# Nanobody substitutions at the surface of SepF

The target is cell division protein SepF from Propionibacteriaceae.

Target sequence: MTQPRNIVVFHPTSYRESRAVGEHFRAGDVVVLDLTAMDAEPMHRLVDFVSGLVFGLQGNIDRVSAYVLVLAPPGVTAIDDVEHLTGSFYNQS

Starting nanobody, numbered sequentially along the chain: QLQLVESGGGLVQAGGSMRLSCAASRNIFLYDVGWHRQAPGKQRELVAKIEFRKINYADSVKGRFTISRDNTKNTVYLQMNSLKVEDTAVYYCAAYDYRDSYTYWGQGTQVTVSS

Predicted complex (target, then binder):
Amino acid sequence: MTQPRNIVVFHPTSYRESRAVGEHFRAGDVVVLDLTAMDAEPMHRLVDFVSGLVFGLQGNIDRVSAYVLVLAPPGVTAIDDVEHLTGSFYNQS
Amino acid sequence: QLQLVESGGGLVQAGGSMRLSCAASRNIFLYDVGWHRQAPGKQRELVAKIEFRKINYADSVKGRFTISRDNTKNTVYLQMNSLKVEDTAVYYCAAYDYRDSYTYWGQGTQVTVSS
Repeated sequence: MTQPRNIVVFHPTSYRESRAVGEHFRAGDVVVLDLTAMDAEPMHRLVDFVSGLVFGLQGNIDRVSAYVLVLAPPGVTAIDDVEHLTGSFYNQS
Repeated sequence: QLQLVESGGGLVQAGGSMRLSCAASRNIFLYDVGWHRQAPGKQRELVAKIEFRKINYADSVKGRFTISRDNTKNTVYLQMNSLKVEDTAVYYCAAYDYRDSYTYWGQGTQVTVSS
């Protein structure tokens, strides 16, 4: 039985936060990335990194608003739970 | 910077099916994506668009065409079923960059539906 994981929210300002994002995702956490504070080039590099990471670990990645991504680890089967939690954080952007 | 390359077009008989692919040169996950088409002598028109989690279709293709994306392959698809002669057009992949209100276009792939 797969249990819920922590939900960790990042507000990265640079690519240097990619390691911490990767460590949390590898640990089975749901990761929310709020990319609002990033410049375009490092933002695209971070998105490239997390897309590869999610692929390698057989997770899912979804864009839930213009600047927010949700990284769901393998075994997260309740997409509504992830959507409800991310909605409560960013519903009135 | 972002390059889009369509493939999968060609000749198909009316009533047939075809799947178009659009390969992106980099991660397109932060882009909205879509397909447009331009028939001879006509203006380019929207066919299908994925905007966040919302999908919209032109009325003329609703129920026959399906847009999808594969984030692991940076690829956008258009599955076209029950094709009609009036679907004959050059089909263009589009990616919409919300940060600068810019649209990236591919060079297009020809779809020809013969009766």

All structures and binding effects described here are computed predictions, and none has been measured.

## The CDR3 and CDR2 loops

The starting nanobody has no reliably modelled position on SepF, so its CDR3 residue Arg99 has no assignable contacts. What does Arg99→Met do?

Predicted binding is essentially unchanged. The mutant cannot be placed reliably either, leaving no contacts to interpret. The starting design remains the template, the best design so far, on which each new mutant is built.

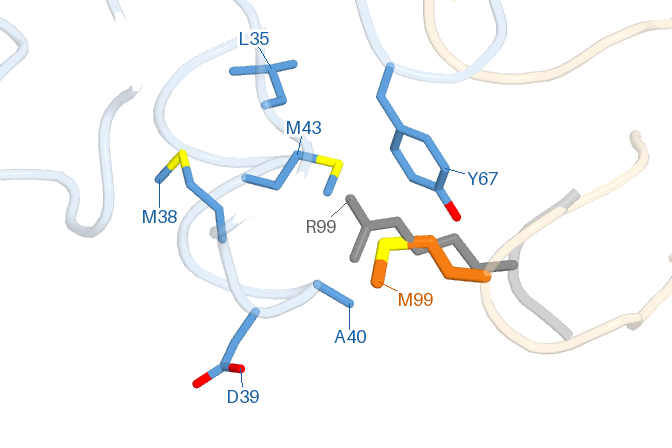
Arg99→Met, with the old side chain in gray, the new one in orange, and SepF residues including Met38, Met43 and Tyr67 in blue. In every panel, a dashed line is a polar contact in that particular model; the text follows the consensus of the predictions, so the two can differ.

Phe52, in the binder's CDR2, likewise has no defined partners. How does Phe52→Val, which trades an aromatic ring for a small branched side chain, fare?

It brings a predicted gain. The nanobody now takes a definite position, with Val52 against SepF's strand residues Arg63, Val64 and Ser65. Valine favors extended backbones and may fit beside this strand where a ring is too bulky. Val52 joins the template.

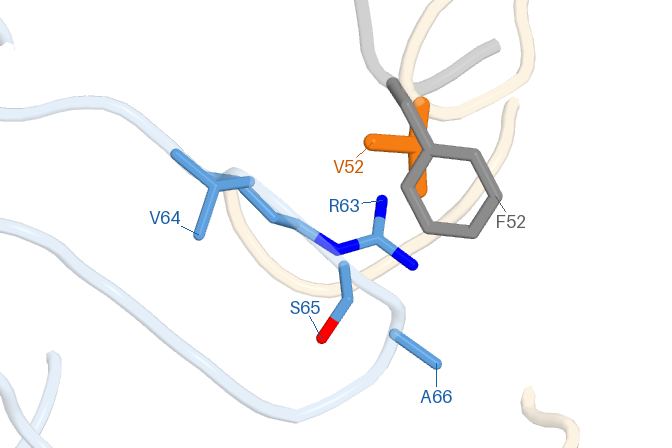
Phe52→Val beside SepF's Arg63, Val64, Ser65 and Ala66.

## CDR1 and the SepF helix and strand

The binder's Asn27, in CDR1, hydrogen-bonds to Asp48 and Ser51 on a SepF helix. Its Arg99 now bonds to the target backbone at Leu35 and Met38, lies against Met43 and Tyr67, and bonds to Tyr67 through its own backbone. What follows from Asn27→Phe together with Arg99→Val?

The result is a predicted loss, and the template stands. The mutant has no dependable placement on SepF. Neither new side chain can form hydrogen bonds, which may be the reason, but their effects cannot be separated.

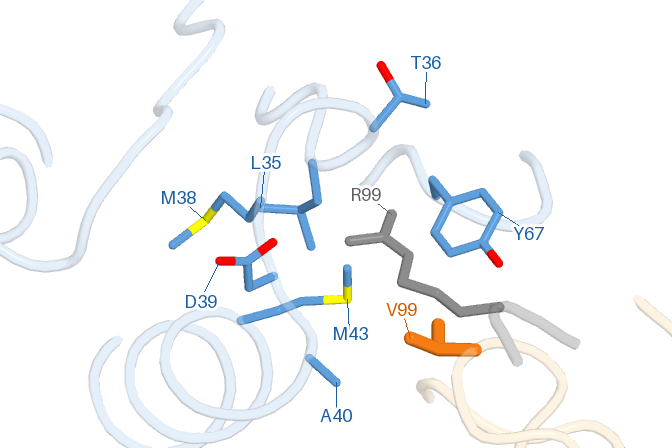
Arg99→Val, shown with SepF's Leu35, Met38, Met43 and Tyr67.

Phe29 in CDR1 rests on SepF's Ile61, Asp62, Arg63 and Leu69. What happens with Phe29→Leu?

The predicted gain is large, and Leu29 is carried forward. It retains SepF's Ile61 and Leu69, reaches Val47 on the helix, and hydrogen-bonds through its backbone to Arg63. The binder's Leu30 also gains contact with Arg63. A smaller, more flexible hydrophobic group probably lets the loop settle between helix and strand.

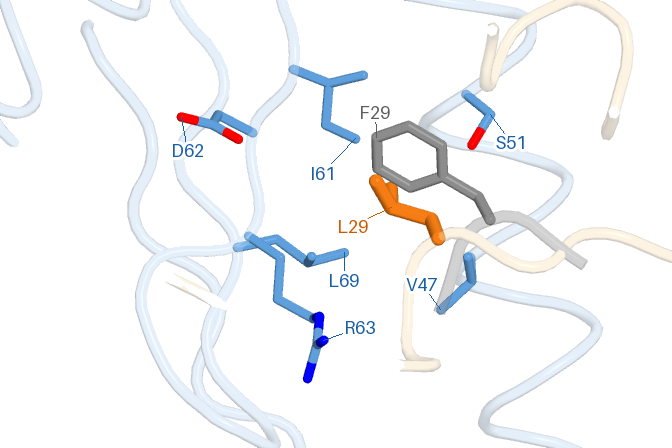
Phe29→Leu among SepF's Val47, Ile61, Arg63 and Leu69.

The binder's Asn27 still hydrogen-bonds to SepF's Asp48 and Ser51. What is the effect of Asn27→Lys?

A large predicted loss follows, so Asn27 stays. Lysine only grazes those target residues. Although its charge complements aspartate, it seems too long to reproduce the bonds of the short amide.

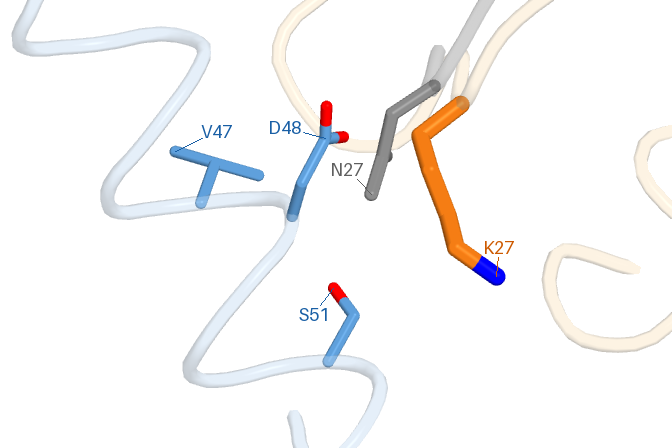
Asn27→Lys near SepF's Val47, Asp48 and Ser51.

Tyr31 in CDR1 hydrogen-bonds through its backbone to SepF's Arg63, while Ile55 in CDR2 has no lasting target contact. How does a mutant with Tyr31→Asp and Ile55→Thr compare?

It shows a predicted loss and is set aside. Asp31 merely brushes Arg63 and Thr55 finds no steady partner, although the binder's Asn27 picks up SepF's Val47. The missing backbone bond is a plausible cause, but an indirect effect of Thr55 cannot be excluded.

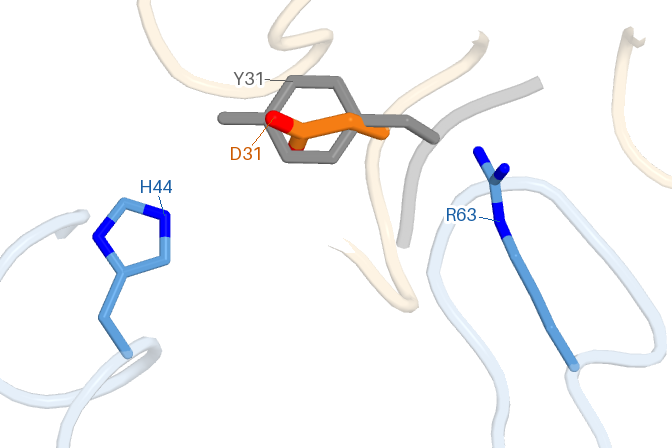
Tyr31→Asp with SepF's His44 and Arg63.

## Around SepF's Tyr67 and Met43

Tyr98 in CDR3 leans on Ala66 in a SepF loop. What does the larger ring of Tyr98→Trp do?

It makes little predicted difference, and the template keeps Tyr98. Trp98 touches SepF's Tyr67 as well as Ala66, but the binder's Arg99 stops packing against Tyr67. The changes may simply cancel.

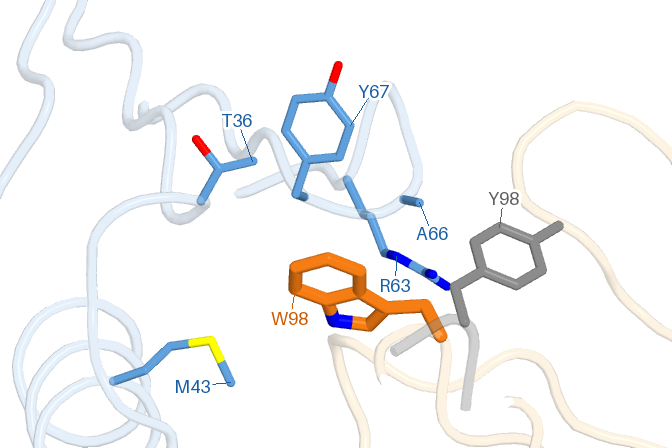
Tyr98→Trp beside SepF's Ala66 and Tyr67.

Leu30 in CDR1 sits among SepF's Leu35, Met43, Val47, Arg63 and Leu69, with its backbone hydrogen-bonded to Arg63. How does this mostly nonpolar site respond to Leu30→Phe?

There is a predicted loss, and Leu30 is retained. The ring reaches SepF's Ala66 and Tyr67 but gives up Val47 and the backbone bond. A flat ring apparently cannot sit where branched leucine does, even though both are hydrophobic.

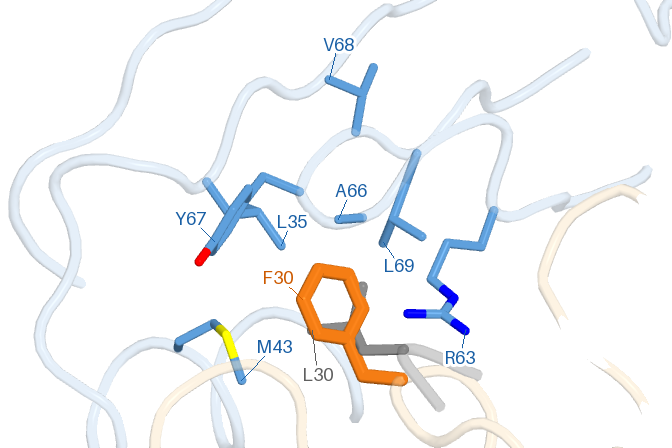
Leu30→Phe among SepF's Leu35, Met43, Arg63, Tyr67 and Leu69.

Lys54 in CDR2 has no persistent target contact. In this template, the binder's Arg99 lies against SepF's Tyr67 and makes a backbone hydrogen bond to it. What comes of Lys54→Trp with Arg99→Lys?

The pair yields a predicted gain, and both substitutions enter the template. Lys99 bonds to the target backbone at Thr36 and Met38 and lies along Met43 and Tyr67. The binder's Tyr98 gains packing and a backbone bond with Tyr67, while Trp54 has no steady partner. Lysine's amino group suits exposed backbone carbonyls, which could explain the result, but neither substitution is tested alone.

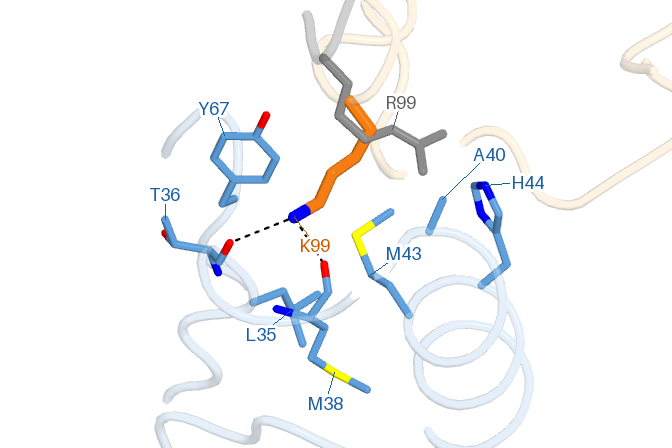
Arg99→Lys near SepF's Thr36, Met38, Met43 and Tyr67.

The binder's Tyr31 now rests against His44 on the SepF helix, besides bonding through its backbone to Arg63. What if Tyr31→Ala removes the ring?

The mutant registers a predicted loss, so Tyr31 remains. Ala31 preserves the backbone bond, and the binder's Leu30 adds contact with SepF's Tyr67, but the packing against His44 disappears. This suggests that the side chain at position 31 contributes in its own right.

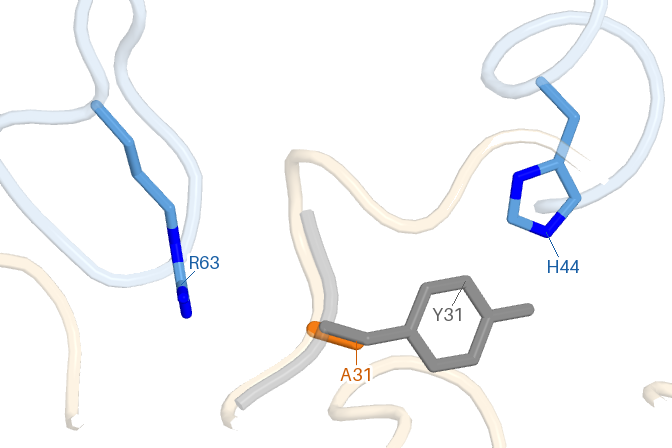
Tyr31→Ala alongside SepF's His44 and Arg63.

## The SepF strand and the neighboring hydrophobic patch

Arg53 in CDR2 only skims SepF's Asp62, Arg63, Val64 and Ile79. What does Arg53→Lys do to predicted binding?

It stays about level, and Arg53 is kept. Lys53 settles against Val64, while hydrogen bonds vanish between the binder's Arg26 and SepF's His44, and between the binder's Tyr98 backbone and SepF's Tyr67. This peripheral position seems to accept either long, positive side chain.

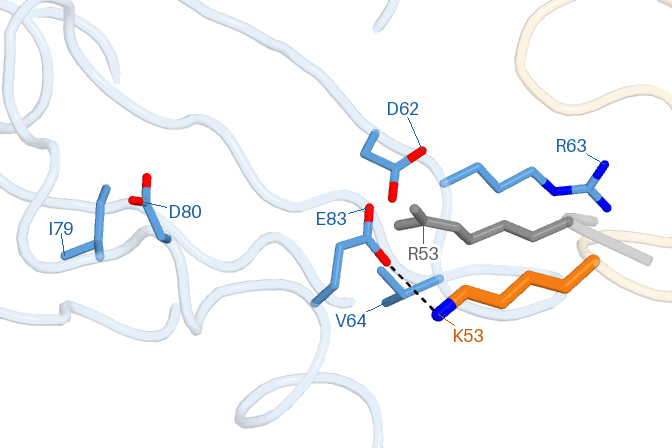
Arg53→Lys near SepF's Asp62, Arg63, Val64 and Ile79.

The binder's Leu30 contacts SepF's Met43, Val47, Arg63 and Leu69, with a backbone bond to Arg63. Its Lys99 bonds to the target backbone at Thr36 and Met38 and touches Met43 and Tyr67. How do Leu30→Trp and Lys99→Met perform together?

They produce a large predicted loss, and neither is kept. Trp30 holds its backbone bond but leaves SepF's Val47 and Leu69, lying against Leu35, Met43, His44 and Tyr67. Met99 touches SepF's Ala40, Met43 and Tyr67 but cannot donate lysine's hydrogen bonds. The binder's Arg26, Tyr31 and Tyr98 lose hydrogen bonds too. Both the added bulk and the missing amino group may contribute.

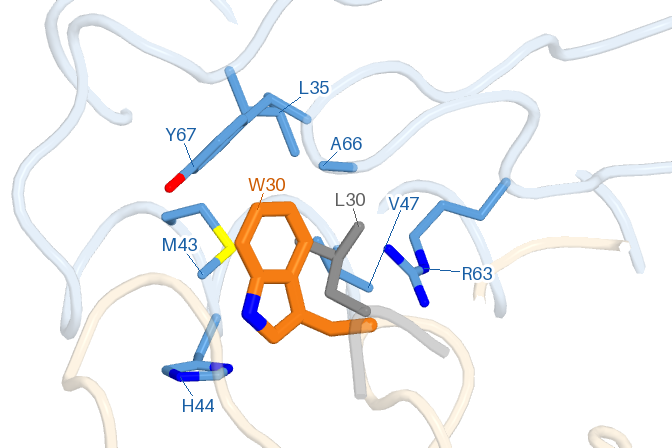
Leu30→Trp among SepF's Leu35, Met43, His44, Val47 and Tyr67.

With the binder's Leu30 making those same contacts, from SepF's Met43 and Val47 across to Arg63 and Leu69, what does Leu30→Tyr do alone?

It gives a predicted loss, leaving the template unchanged. Tyr30 touches SepF's Leu35, Met43 and Tyr67 and bonds to the backbone of Ala66, but no longer engages Val47, Arg63 or Leu69. Nearby hydrogen bonds also rearrange. Every aromatic residue tried here loses Val47, suggesting that leucine's shape matches this patch better.

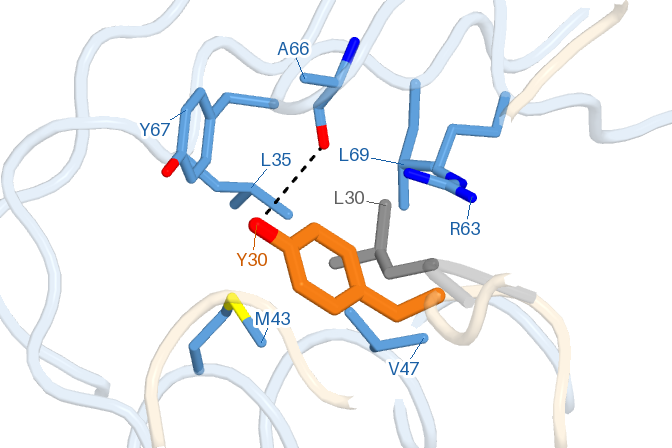
Leu30→Tyr with SepF's Leu35, Met43, Val47, Ala66 and Tyr67.

The binder's Arg53 remains in only glancing contact with SepF's Asp62, Arg63, Val64 and Ile79. How does Arg53→Tyr turn out?

A predicted loss keeps it out of the template. Tyr53 hydrogen-bonds to the backbone of SepF's Val64, and the binder's Asp97 and Lys99 gain bonds to SepF's His44 and Leu35, respectively. However, the binder's Asn27 loses its bond to SepF's Asp48, and its Arg26 and Tyr98 lose bonds as well. The new local contact may come at the price of a poorer fit elsewhere.

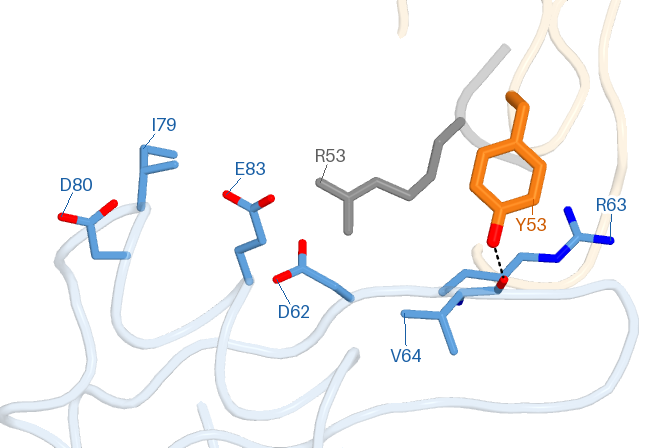
Arg53→Tyr beside SepF's Asp62, Arg63, Val64 and Ile79.

## Polar contacts of CDR3 and CDR1

The binder's Tyr98 lies on SepF's Ala66 and Tyr67, with a backbone bond to the latter, while its Lys99 engages SepF's Thr36, Met38, Met43 and Tyr67. What results from Tyr98→Arg plus Lys99→Arg?

No clear gain or loss is predicted, and the template stands. Arg98 still touches Ala66 but brings a like charge near SepF's Arg63. Arg99 bonds to the Met38 backbone, contacts SepF's Ala40 and Met43, and takes over the backbone bond to Tyr67. The binder's Arg26 loses its bond to SepF's His44. CDR3 may preserve enough of its hold to tolerate these changes.

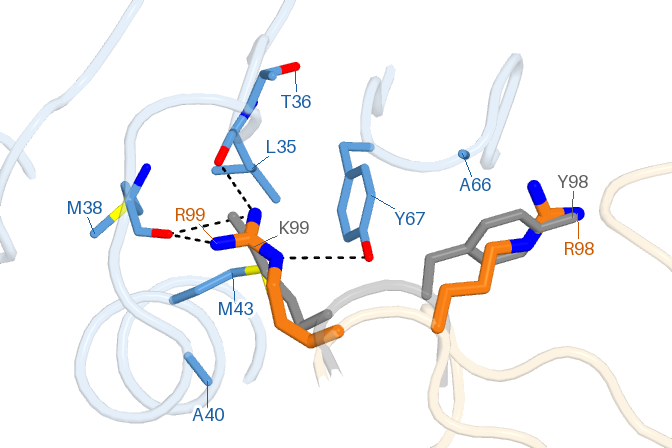
Tyr98→Arg and Lys99→Arg near SepF's Met38, Ala40, Met43, Ala66 and Tyr67.

The binder's Asn27 hydrogen-bonds to Asp48 and Ser51 on the SepF helix. What happens when Asn27→Tyr puts a hydroxyl-bearing ring there?

The predicted loss is large, and Asn27 stays. Tyr27 spreads over SepF's Asp48, Ser51, Gly52 and Phe55 without hydrogen-bonding to them. The binder's Arg26 trades SepF's His44 for a salt bridge with Asp48, while its Leu29 and Val52 lose SepF's Val47 and Val64, respectively. As with lysine, a longer side chain seems unable to replace the amide's close polar fit.

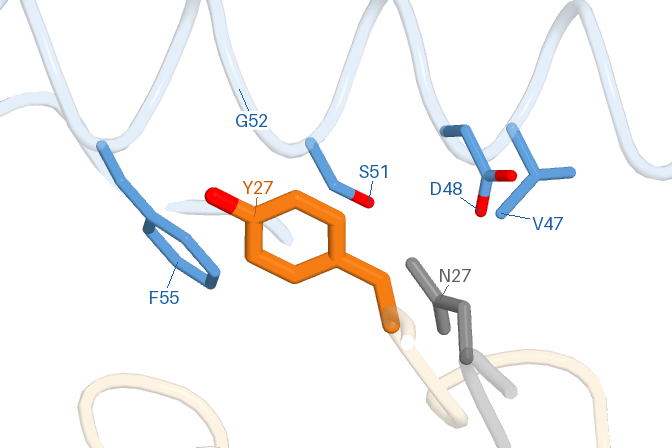
Asn27→Tyr with SepF's Asp48, Ser51, Gly52 and Phe55.

Asp32 in CDR1 forms a salt bridge with SepF's Arg63. What is the effect of Asp32→Gly?

This mutant suffers a large predicted loss and is not kept. Gly32 scarcely reaches Arg63. The binder's Asn27 loses its bond to SepF's Asp48 and its Val52 leaves SepF's Val64, although its Arg26, Leu29 and Asp97 make new polar contacts. The likely cause is that Arg63 loses its countercharge, and glycine may also loosen the loop.

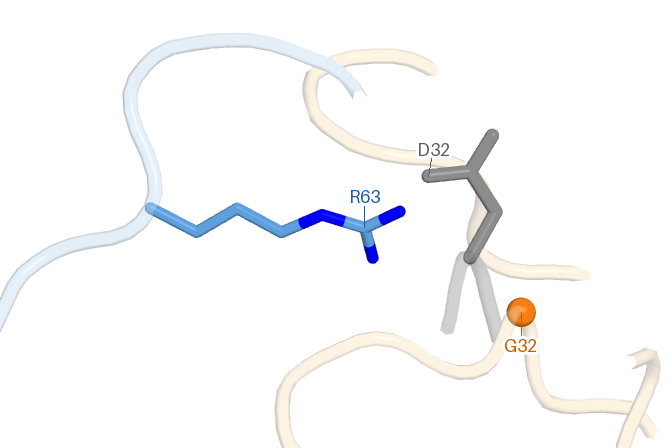
Asp32→Gly beside SepF's Arg63.

## The interface as a whole

The best design carries Phe29→Leu, Phe52→Val, Lys54→Trp and Arg99→Lys. It shows a large predicted gain over the start and has a confidently modelled interface.

Final sequence: QLQLVESGGGLVQAGGSMRLSCAASRNILLYDVGWHRQAPGKQRELVAKIEVRWINYADSVKGRFTISRDNTKNTVYLQMNSLKVEDTAVYYCAAYDYKDSYTYWGQGTQVTVSS

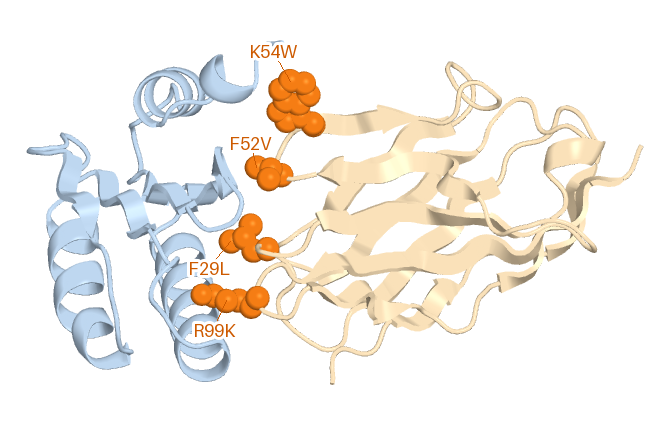
The final complex, with SepF in pale blue, the nanobody in pale orange, and side chains that differ from the start as orange spheres.

The predictions favor a binder whose CDR1 spans SepF's helix and strand. That means a short amide at binder position 27 for the target's Asp48 and Ser51, and leucines at 29 and 30 for the patch around Val47 and Leu69. It also means tyrosine at 31 against SepF's His44 and an acidic residue at 32 for SepF's Arg63, which the CDR1 backbone holds as well.

In CDR2, the predictions favor compact valine at 52 and either arginine or lysine at 53. CDR3 is more tolerant: position 98 accepts tyrosine or tryptophan, or arginine alongside Arg99. Lysine at 99 reaches the target backbone, though its predicted gain is seen only together with Trp54.

The changes to avoid are aromatic rings at binder positions 29, 30, 52 and 53, long or bulky residues at 27, and removal of the ring at 31 or the charge at 32. In these models, a new contact seldom pays when it displaces CDR1's existing hydrogen bonds and packing.